# Reshaping an antibody interface with FrhG

The target is coenzyme F420 hydrogenase subunit gamma (FrhG) from Methanosarcina barkeri: TNKIKIGHVHMSGCTGCLVSLADNNLGLIKILDDYADLVYCLTLADVRHIPEMDVALVEGSVCLQDHESVEDIKETRKKSKIVVALGSCACYGNITRFSRGGQHNQPQHESYLPIGDLIDVDVYIPGCPPSPELIRNVAVMAYLLLEGNEEQKELAGKYLKPLMDLAKRGTSGCFCDLMYDVINQGLCMGCGTCAASCPVHAITLEFGKPQGERDLCIKCGSCYGACPRSFFNLDVIPEFENINEIIANALKEGESDD

The starting antibody Fv, with each chain numbered sequentially: VH: QVQLVESGGGVVQPGRSLRLSCAASGFTFSTYGMHWVRQAPGKGLEWVAVISYDGSNKYHADSVKGRFTISRDNSKITLYLQMNSLRTEDTAVYYCAKRGYVYEPWFDYWGQGTLVTVSS VL: DIVMTQSPLSLTVTPGEPASISCRSSQSLLYSNGYNYLDWYLQKPGQSPQVLISLGSNRASGVPDRFSGSGSGTDFTLKISRVEAEDVGVYYCMQALETPRTFGPGTKVDIR

A model of the two together, with the target as the first chain:
Amino acid sequence: TNKIKIGHVHMSGCTGCLVSLADNNLGLIKILDDYADLVYCLTLADVRHIPEMDVALVEGSVCLQDHESVEDIKETRKKSKIVVALGSCACYGNITRFSRGGQHNQPQHESYLPIGDLIDVDVYIPGCPPSPELIRNVAVMAYLLLEGNEEQKELAGKYLKPLMDLAKRGTSGCFCDLMYDVINQGLCMGCGTCAASCPVHAITLEFGKPQGERDLCIKCGSCYGACPRSFFNLDVIPEFENINEIIANALKEGESDD
Amino acid sequence: QVQLVESGGGVVQPGRSLRLSCAASGFTFSTYGMHWVRQAPGKGLEWVAVISYDGSNKYHADSVKGRFTISRDNSKITLYLQMNSLRTEDTAVYYCAKRGYVYEPWFDYWGQGTLVTVSS
Amino acid sequence: DIVMTQSPLSLTVTPGEPASISCRSSQSLLYSNGYNYLDWYLQKPGQSPQVLISLGSNRASGVPDRFSGSGSGTDFTLKISRVEAEDVGVYYCMQALETPRTFGPGTKVDIR
């Protein structure tokens, strides 16, 4: 079996998405032993130039005033087969797009953009951070998409499609996306996390439902990334109820004792 | 039964101040952002300002920024517009407006309006 | 700011005849979620505005089905299939995509 080349590219982020990836413990070790080479990660590896990669996991937003970061993200796109926006900062800007709607703190930089504003992105993994399981599943499915047989590639494409469709939708980040993907789908639990995470106080709850003031929204994506239900699609999940078993079987296929 | 009732309009000289009020009823006022929209006599509509549900965040149109201040008192279920340094071009009927239920951005309810005339 | 224009600015219609009002924006109102953030309002004589159409094509509650909205991006149309006496007033389009919200100049509809 061929290993894929995977890299972690850190833009303007807190490293929490990388920590979430690392929380897969022995599963991560098995992936790195059997399925993927970590060819770039300034936190974990002593490689300083952006190499050729099969999968680039890009964490964080891009500061336009940081010319080195802008060049690095463009180079990452050039050298990567699949670019993954890892976490809500990379997908939507998240808290890095925080506007000063009457607060007296001043931004250090004038523009932080989601990476999709500068390069084409193939897959979004929103969340702040995304769960360790979601990151692992995407990594295994990316491996199957690149190196699997035809049946495995079809499975990987089916699993990744919602995340690829989200990337095609682009850098929306408006709480309207939460309404569309969660509330209108009947997935909202009324927990209030979206309201609590809104930096401009555009969201509150009424009768267990979010209420939003779009005119005050800065499109940062904080609400979407903080929502525990933002990718939970019950109508699709029956096909993948046993996603852990599917992944375990895929990992066992690579370990066959024949 | 959503009802919005503006008051506080009148005739004032340029440079003076005026405070408009909007009494609300029939909905959970404290969970909605509120808006002011104005209409000069014989002219179209111009959006003026918005305030968050708790009053912590506000945004004003450039034409009134620095002179007008939107505010609210949720305990009195009332929206306010403090209008300072009034100019003749501020002459208009002022409406308070509520956006649609949940996530809908349109203005589904408007008050009757209160006329502000700024003339010497 | 997004500039909104309307044509015609004035329209006289025989009762029972159709009417059509155009609205154009200086930039696309189509958001990445597939919705067009454009609303239509009617202001009857002596009254405050009332919403007719939201998000380009959705009729508001209580609005007769003779009113319809169409269009996408920068060009939108409000159609009244059979104008009635109660439809007299000024029709405004408004974009809700970006703050500040901006209105078109209005189309006055009268009955002959």

All structures and binding effects here are computed estimates, untested by experiment.

## Heavy loops CDR-H3 and CDR-H2

Q: Are heavy Val102Ile and Trp106Tyr likely to make the binder stickier toward the target?

A: No, predicted binding is about unchanged, so the starting design remains the parent, the design on which new swaps are made. Heavy Val102 rests against target Met179 and makes backbone hydrogen bonds to target Gln211 and Gly212, whereas isoleucine only leans on Gln211. Neither residue at heavy 106 steadily touches the target.

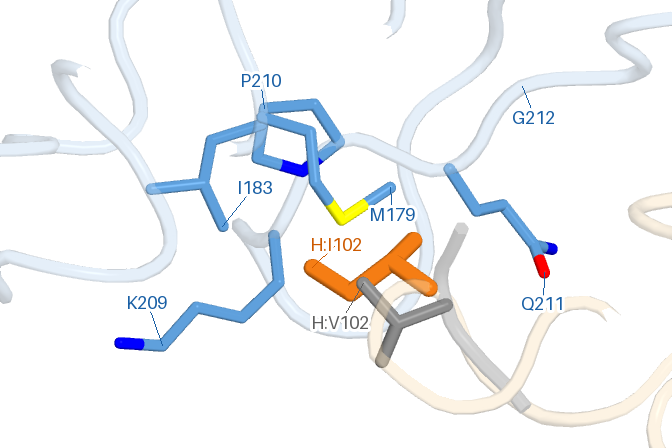
Heavy Val102Ile, with the old side chain gray, the new one orange, and target residues including Met179, Gln211 and Gly212 blue. Only one of the repeated predictions is pictured each time, with dashes for its possible hydrogen bonds; only those that persist from model to model count as bonds in the text.

Q: Are heavy Val50Tyr and Asn57Ile worth making?

A: Probably not; binding is predicted to fall sharply, and the parent stays. Heavy Val50 sits against target Leu216, and heavy Asn57 hydrogen-bonds to the backbone of target Val200. The variant cannot be placed reliably, so its contacts are unknown. Crowding by tyrosine or loss of asparagine's amide could be responsible.

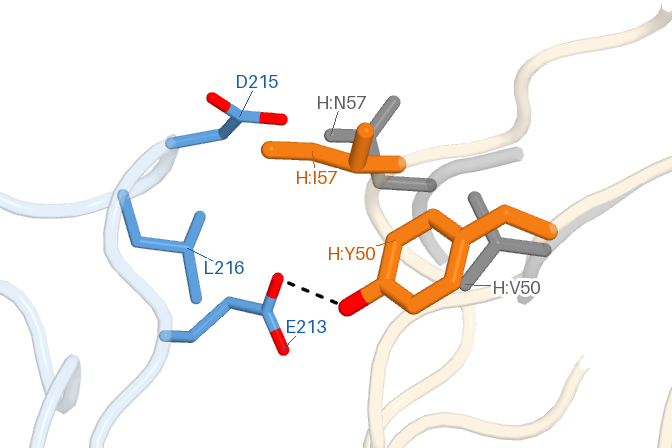
Heavy Val50Tyr and Asn57Ile near target Glu213, Asp215 and Leu216, with the old binder overlaid on the new pose.

Q: Should heavy Val102Thr be considered a downgrade from the parent?

A: No, it is modelled as a lateral move and is not kept. Threonine loses the contact with target Met179 but preserves the backbone bonds to target Gln211 and Gly212, suggesting that valine's packing adds little.

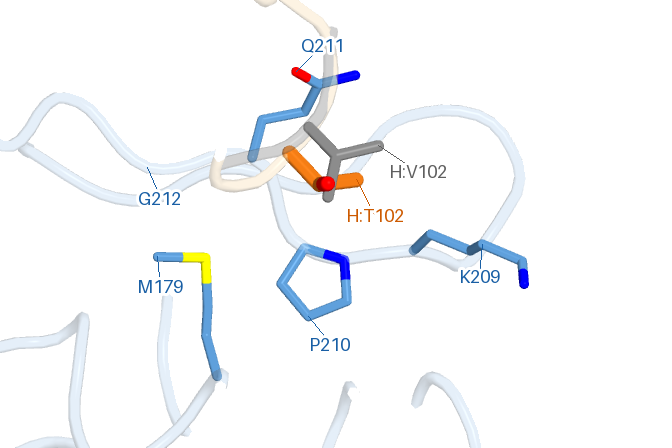
Heavy Val102Thr beside target Met179, Gln211 and Gly212.

Q: If heavy Val102Ser and Tyr103Trp are introduced, does binding go down?

A: No, it is predicted to go up, and this becomes the parent. Heavy Ser102 retains only the backbone bond to target Gly212, while the backbone of heavy Thr31 now bonds to target Gln211. Tryptophan keeps tyrosine's contacts with target Phe175 and Met179 but leaves Asn184. Its broader ring may suit that hydrophobic patch, though this step isolates neither swap.

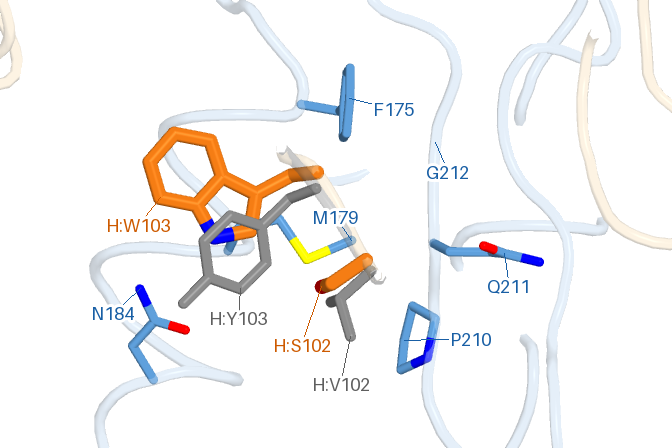
Heavy Val102Ser and Tyr103Trp with target Phe175, Met179, Asn184 and Gly212.

Q: Does heavy Ser56Tyr strengthen or weaken the complex?

A: It is predicted to do neither, so the parent stands. Tyrosine still touches target His201 but trades serine's hydrogen bond there for one from its backbone to target Gln103. Heavy Thr31 also loses its bonds to target Gln211, so gains and losses may cancel.

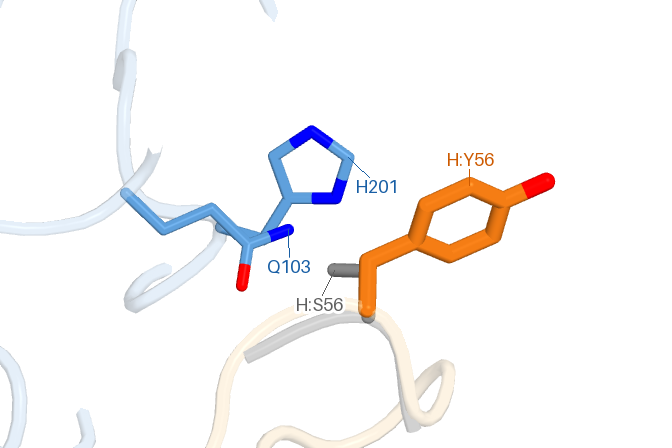
Heavy Ser56Tyr with target Gln103 and His201.

## Heavy position 103 and the surrounding loops

Q: Are heavy Ser30Arg and Trp103Tyr, with light Ala96Asn, likely to make the binder stickier?

A: No, it is predicted to be less sticky, and the swaps are dropped. Heavy Tyr103 keeps target Met179 and hydrogen-bonds to target Asn184, but loses Phe175. Heavy Thr31 and Arg99 lose hydrogen bonds to target Gln211. Heavy 30 has no steady contact either way, and light 96 keeps its backbone bond to target Arg214. No single swap can be blamed.

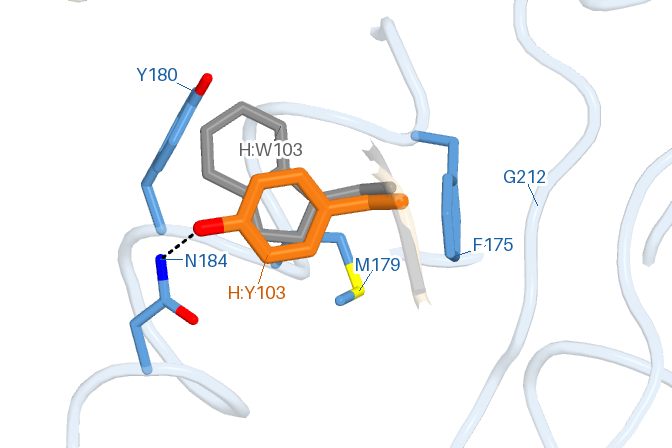
Heavy Trp103Tyr among target Phe175, Met179 and Asn184.

Q: Is it worth combining heavy Ser52Asn and Trp103Tyr with light Leu55Tyr?

A: Not for binding; little change is expected, and the parent stays. Heavy Ser52 only grazes target His201 and Leu216, whereas asparagine bonds to the former's backbone and rests on the latter. Heavy Tyr103 keeps both target Phe175 and Met179 this time and bonds to Asn184. Light 55 remains disengaged. Lost hydrogen bonds from heavy Thr31 and Tyr32 may offset the gains.

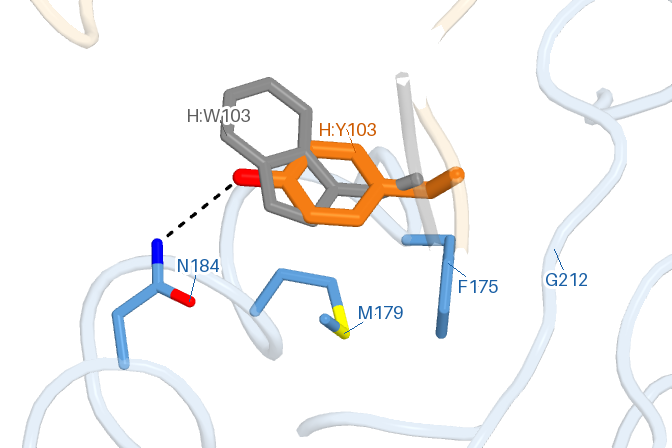
Heavy Trp103Tyr with target Phe175, Met179, Asn184 and Gly212.

Q: Is the variant with heavy Ser56Arg, heavy Trp103Tyr and light Ala96Ser a downgrade?

A: No, it is computed to be essentially level, and is not adopted. Heavy Arg56 touches target His201 without serine's hydrogen bond, and light 96 keeps its backbone bond to target Arg214. Heavy Tyr103 covers target Phe175 and Met179 and adds Cys176, so tryptophan appears replaceable in some combinations.

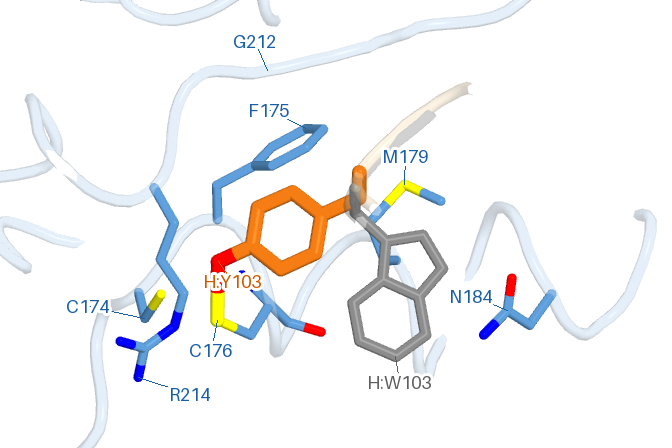
Heavy Trp103Tyr beside target Phe175, Cys176 and Met179.

## The light loops alongside CDR-H3 and CDR-H2

Q: With heavy Ser102Thr and light Ser32Arg, Asn33His and Leu97Tyr, does binding go down?

A: No, predicted binding rises slightly, making this the parent. Light Arg32 adds a salt bridge to target Asp177, though it stays against the like-charged target Arg169. Light His33 settles against target Tyr180, which asparagine only brushes, and light Tyr31 and heavy Trp103 join it there. Heavy 102 and light 97 keep their backbone bonds to target Gly212 and Arg214, respectively. The charge pair and aromatic packing are both plausible contributors.

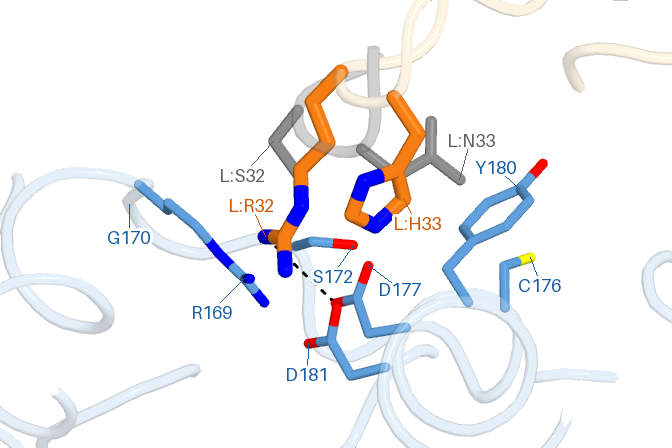
Light Ser32Arg and Asn33His with target Arg169, Asp177 and Tyr180.

Q: Do heavy Ser56Tyr and Thr102Tyr, with light Tyr35Asn and Leu55Tyr, strengthen or weaken the complex?

A: Neither, by prediction, and the parent is retained. Heavy Tyr102 adds packing against target Lys209 and Gln211, and light Asn35 adds a hydrogen bond to target Tyr180. Perhaps offsetting this, heavy Trp103 leaves that tyrosine and heavy 56 loses its hydrogen bond to target His201. Light 55 still lacks a steady partner.

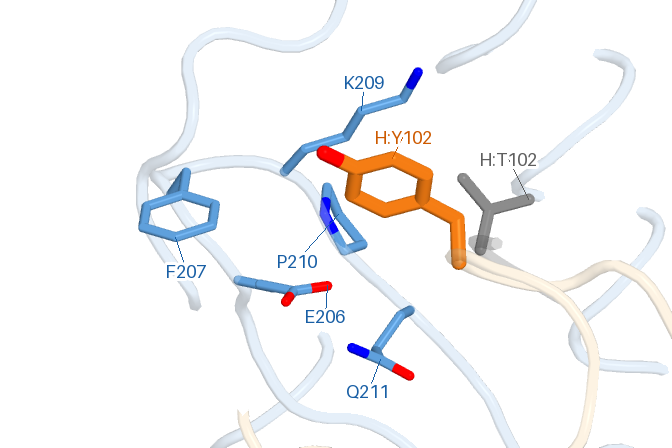
Heavy Thr102Tyr near target Glu206, Lys209 and Gln211.

Q: Are heavy Thr102Tyr and light Tyr35Asn and Leu55Tyr, on their own, likely to make the binder stickier?

A: No, modelled binding is about the same, and none is carried forward. Heavy Tyr102 reaches target Glu206, Lys209 and Gln211, and bonds to the Glu206 backbone. Light Asn35 again bonds to target Tyr180, which light Tyr55 skims and heavy Trp103 leaves. Extra contacts need not improve the prediction.

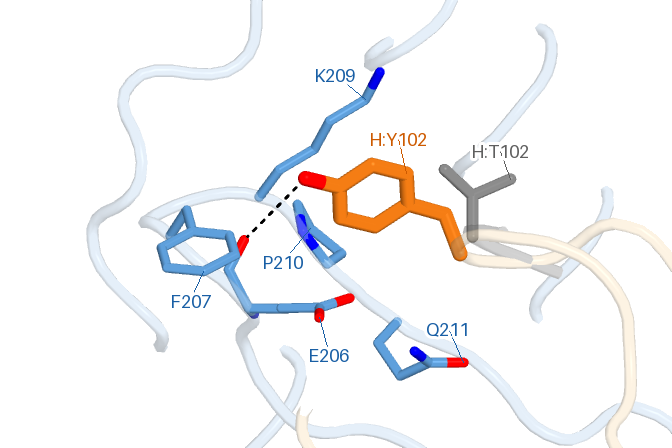
Heavy Thr102Tyr with target Glu206, Phe207, Lys209 and Gln211.

Q: Is heavy Tyr101Lys worth making alongside light Tyr35Asn and Leu55Tyr?

A: Not for binding; no real change is predicted, so the parent holds. Heavy 101 stays marginal, brushing target Gln211 instead of Glu206 and Lys209. Light Tyr55 grazes target Tyr180, and light Asn35 gains a hydrogen bond to it as light Tyr37 loses its own, possibly an even exchange.

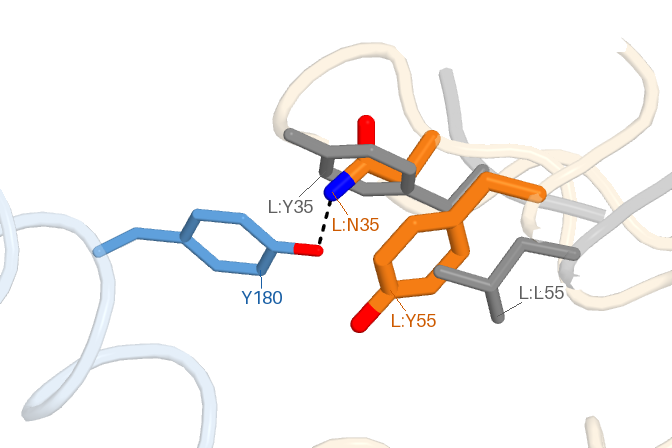
Light Tyr35Asn and Leu55Tyr beside target Tyr180.

Q: Should heavy Ser56Tyr and Thr102Met with light Leu55Tyr count as a downgrade?

A: No, the predicted move is sideways, and the parent remains. Heavy Met102 keeps the backbone bond to target Gly212 and adds one to Gln211. Heavy Tyr56 touches target His201 without serine's hydrogen bond. Light Tyr55 only skims target Tyr180, which heavy Trp103 again leaves. Methionine's longer side chain seems to find no steady partner.

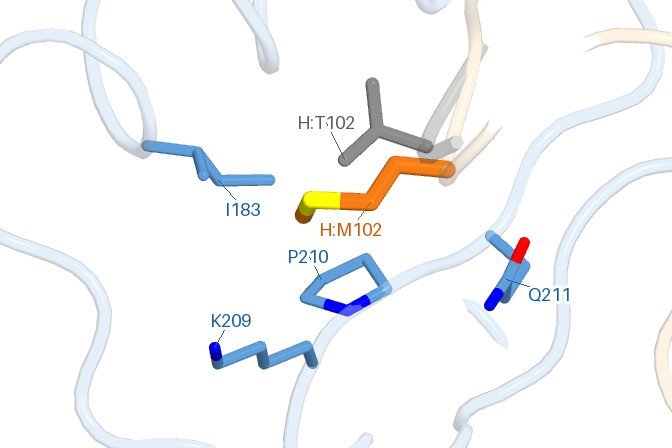
Heavy Thr102Met near target Ile183, Lys209 and Gln211.

Q: If heavy Val50Ile and Ser56Tyr are introduced with light Tyr35Lys, does binding drop?

A: No, it is predicted to rise slightly, and all three are kept. Heavy Ile50 stays on target Leu216 and shifts from target Glu213 to Asp215, while heavy His35 loses its bond to Glu213. Heavy Tyr56 keeps only the packing against target His201, and light Lys35 lies against target Tyr180 like the tyrosine it replaces. Isoleucine may fill its space better, but the contacts do not clearly explain the gain.

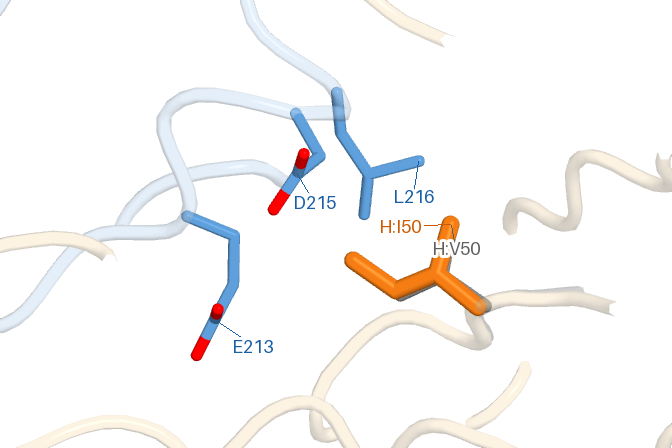
Heavy Val50Ile with target Glu213, Asp215 and Leu216.

## The whole interface

The best design overall: VH: QVQLVESGGGVVQPGRSLRLSCAASGFTFSTYGMHWVRQAPGKGLEWVAIISYDGYNKYHADSVKGRFTISRDNSKITLYLQMNSLRTEDTAVYYCAKRGYTWEPWFDYWGQGTLVTVSS VL: DIVMTQSPLSLTVTPGEPASISCRSSQSLLYRHGKNYLDWYLQKPGQSPQVLISLGSNRASGVPDRFSGSGSGTDFTLKISRVEAEDVGVYYCMQAYETPRTFGPGTKVDIR

It carries heavy Val50Ile, Ser56Tyr, Val102Thr and Tyr103Trp, plus light Ser32Arg, Asn33His, Tyr35Lys and Leu97Tyr. It is predicted to bind far better than the start, with moderate confidence in the modelled interface.

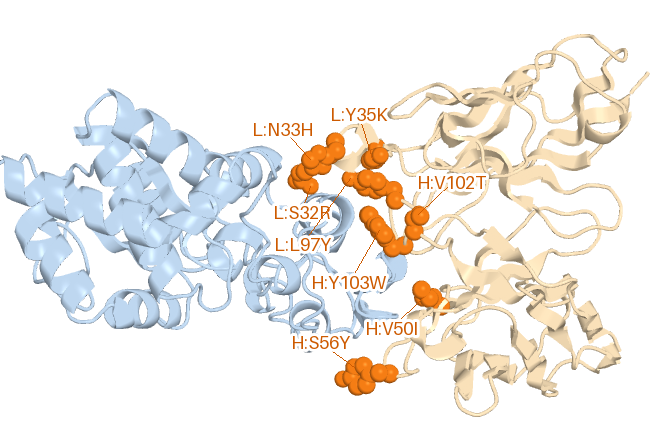
The final complex, with the target pale blue, the binder pale orange and side chains that differ from the start as orange spheres.

The predictions favor an aromatic residue at heavy 103, tryptophan in the best design, covering target Phe175 and Met179, with light Tyr31 and His33 around target Tyr180. Light Arg32 accompanies a slight gain, though its salt bridge is absent from the final model.

They also retain complementary charges, never swapped here: heavy Arg99 against target Glu213 and light Arg101 against target Asp215. Polar heavy Thr28, Asp54 and Asn57 bond to target Glu206, His201 and Val200, respectively. Light 96 and 97 hold target Arg214 through their backbones with every side chain tried.

Heavy 50 appears to suit valine or isoleucine against target Leu216, and serine or threonine suffices at heavy 102. Larger residues at heavy 102, or tyrosine at light 55, bring no predicted gain in the combinations tried. The predictions argue against combining heavy Ser30Arg and Trp103Tyr with light Ala96Asn, and most strongly against pairing heavy Val50Tyr with Asn57Ile.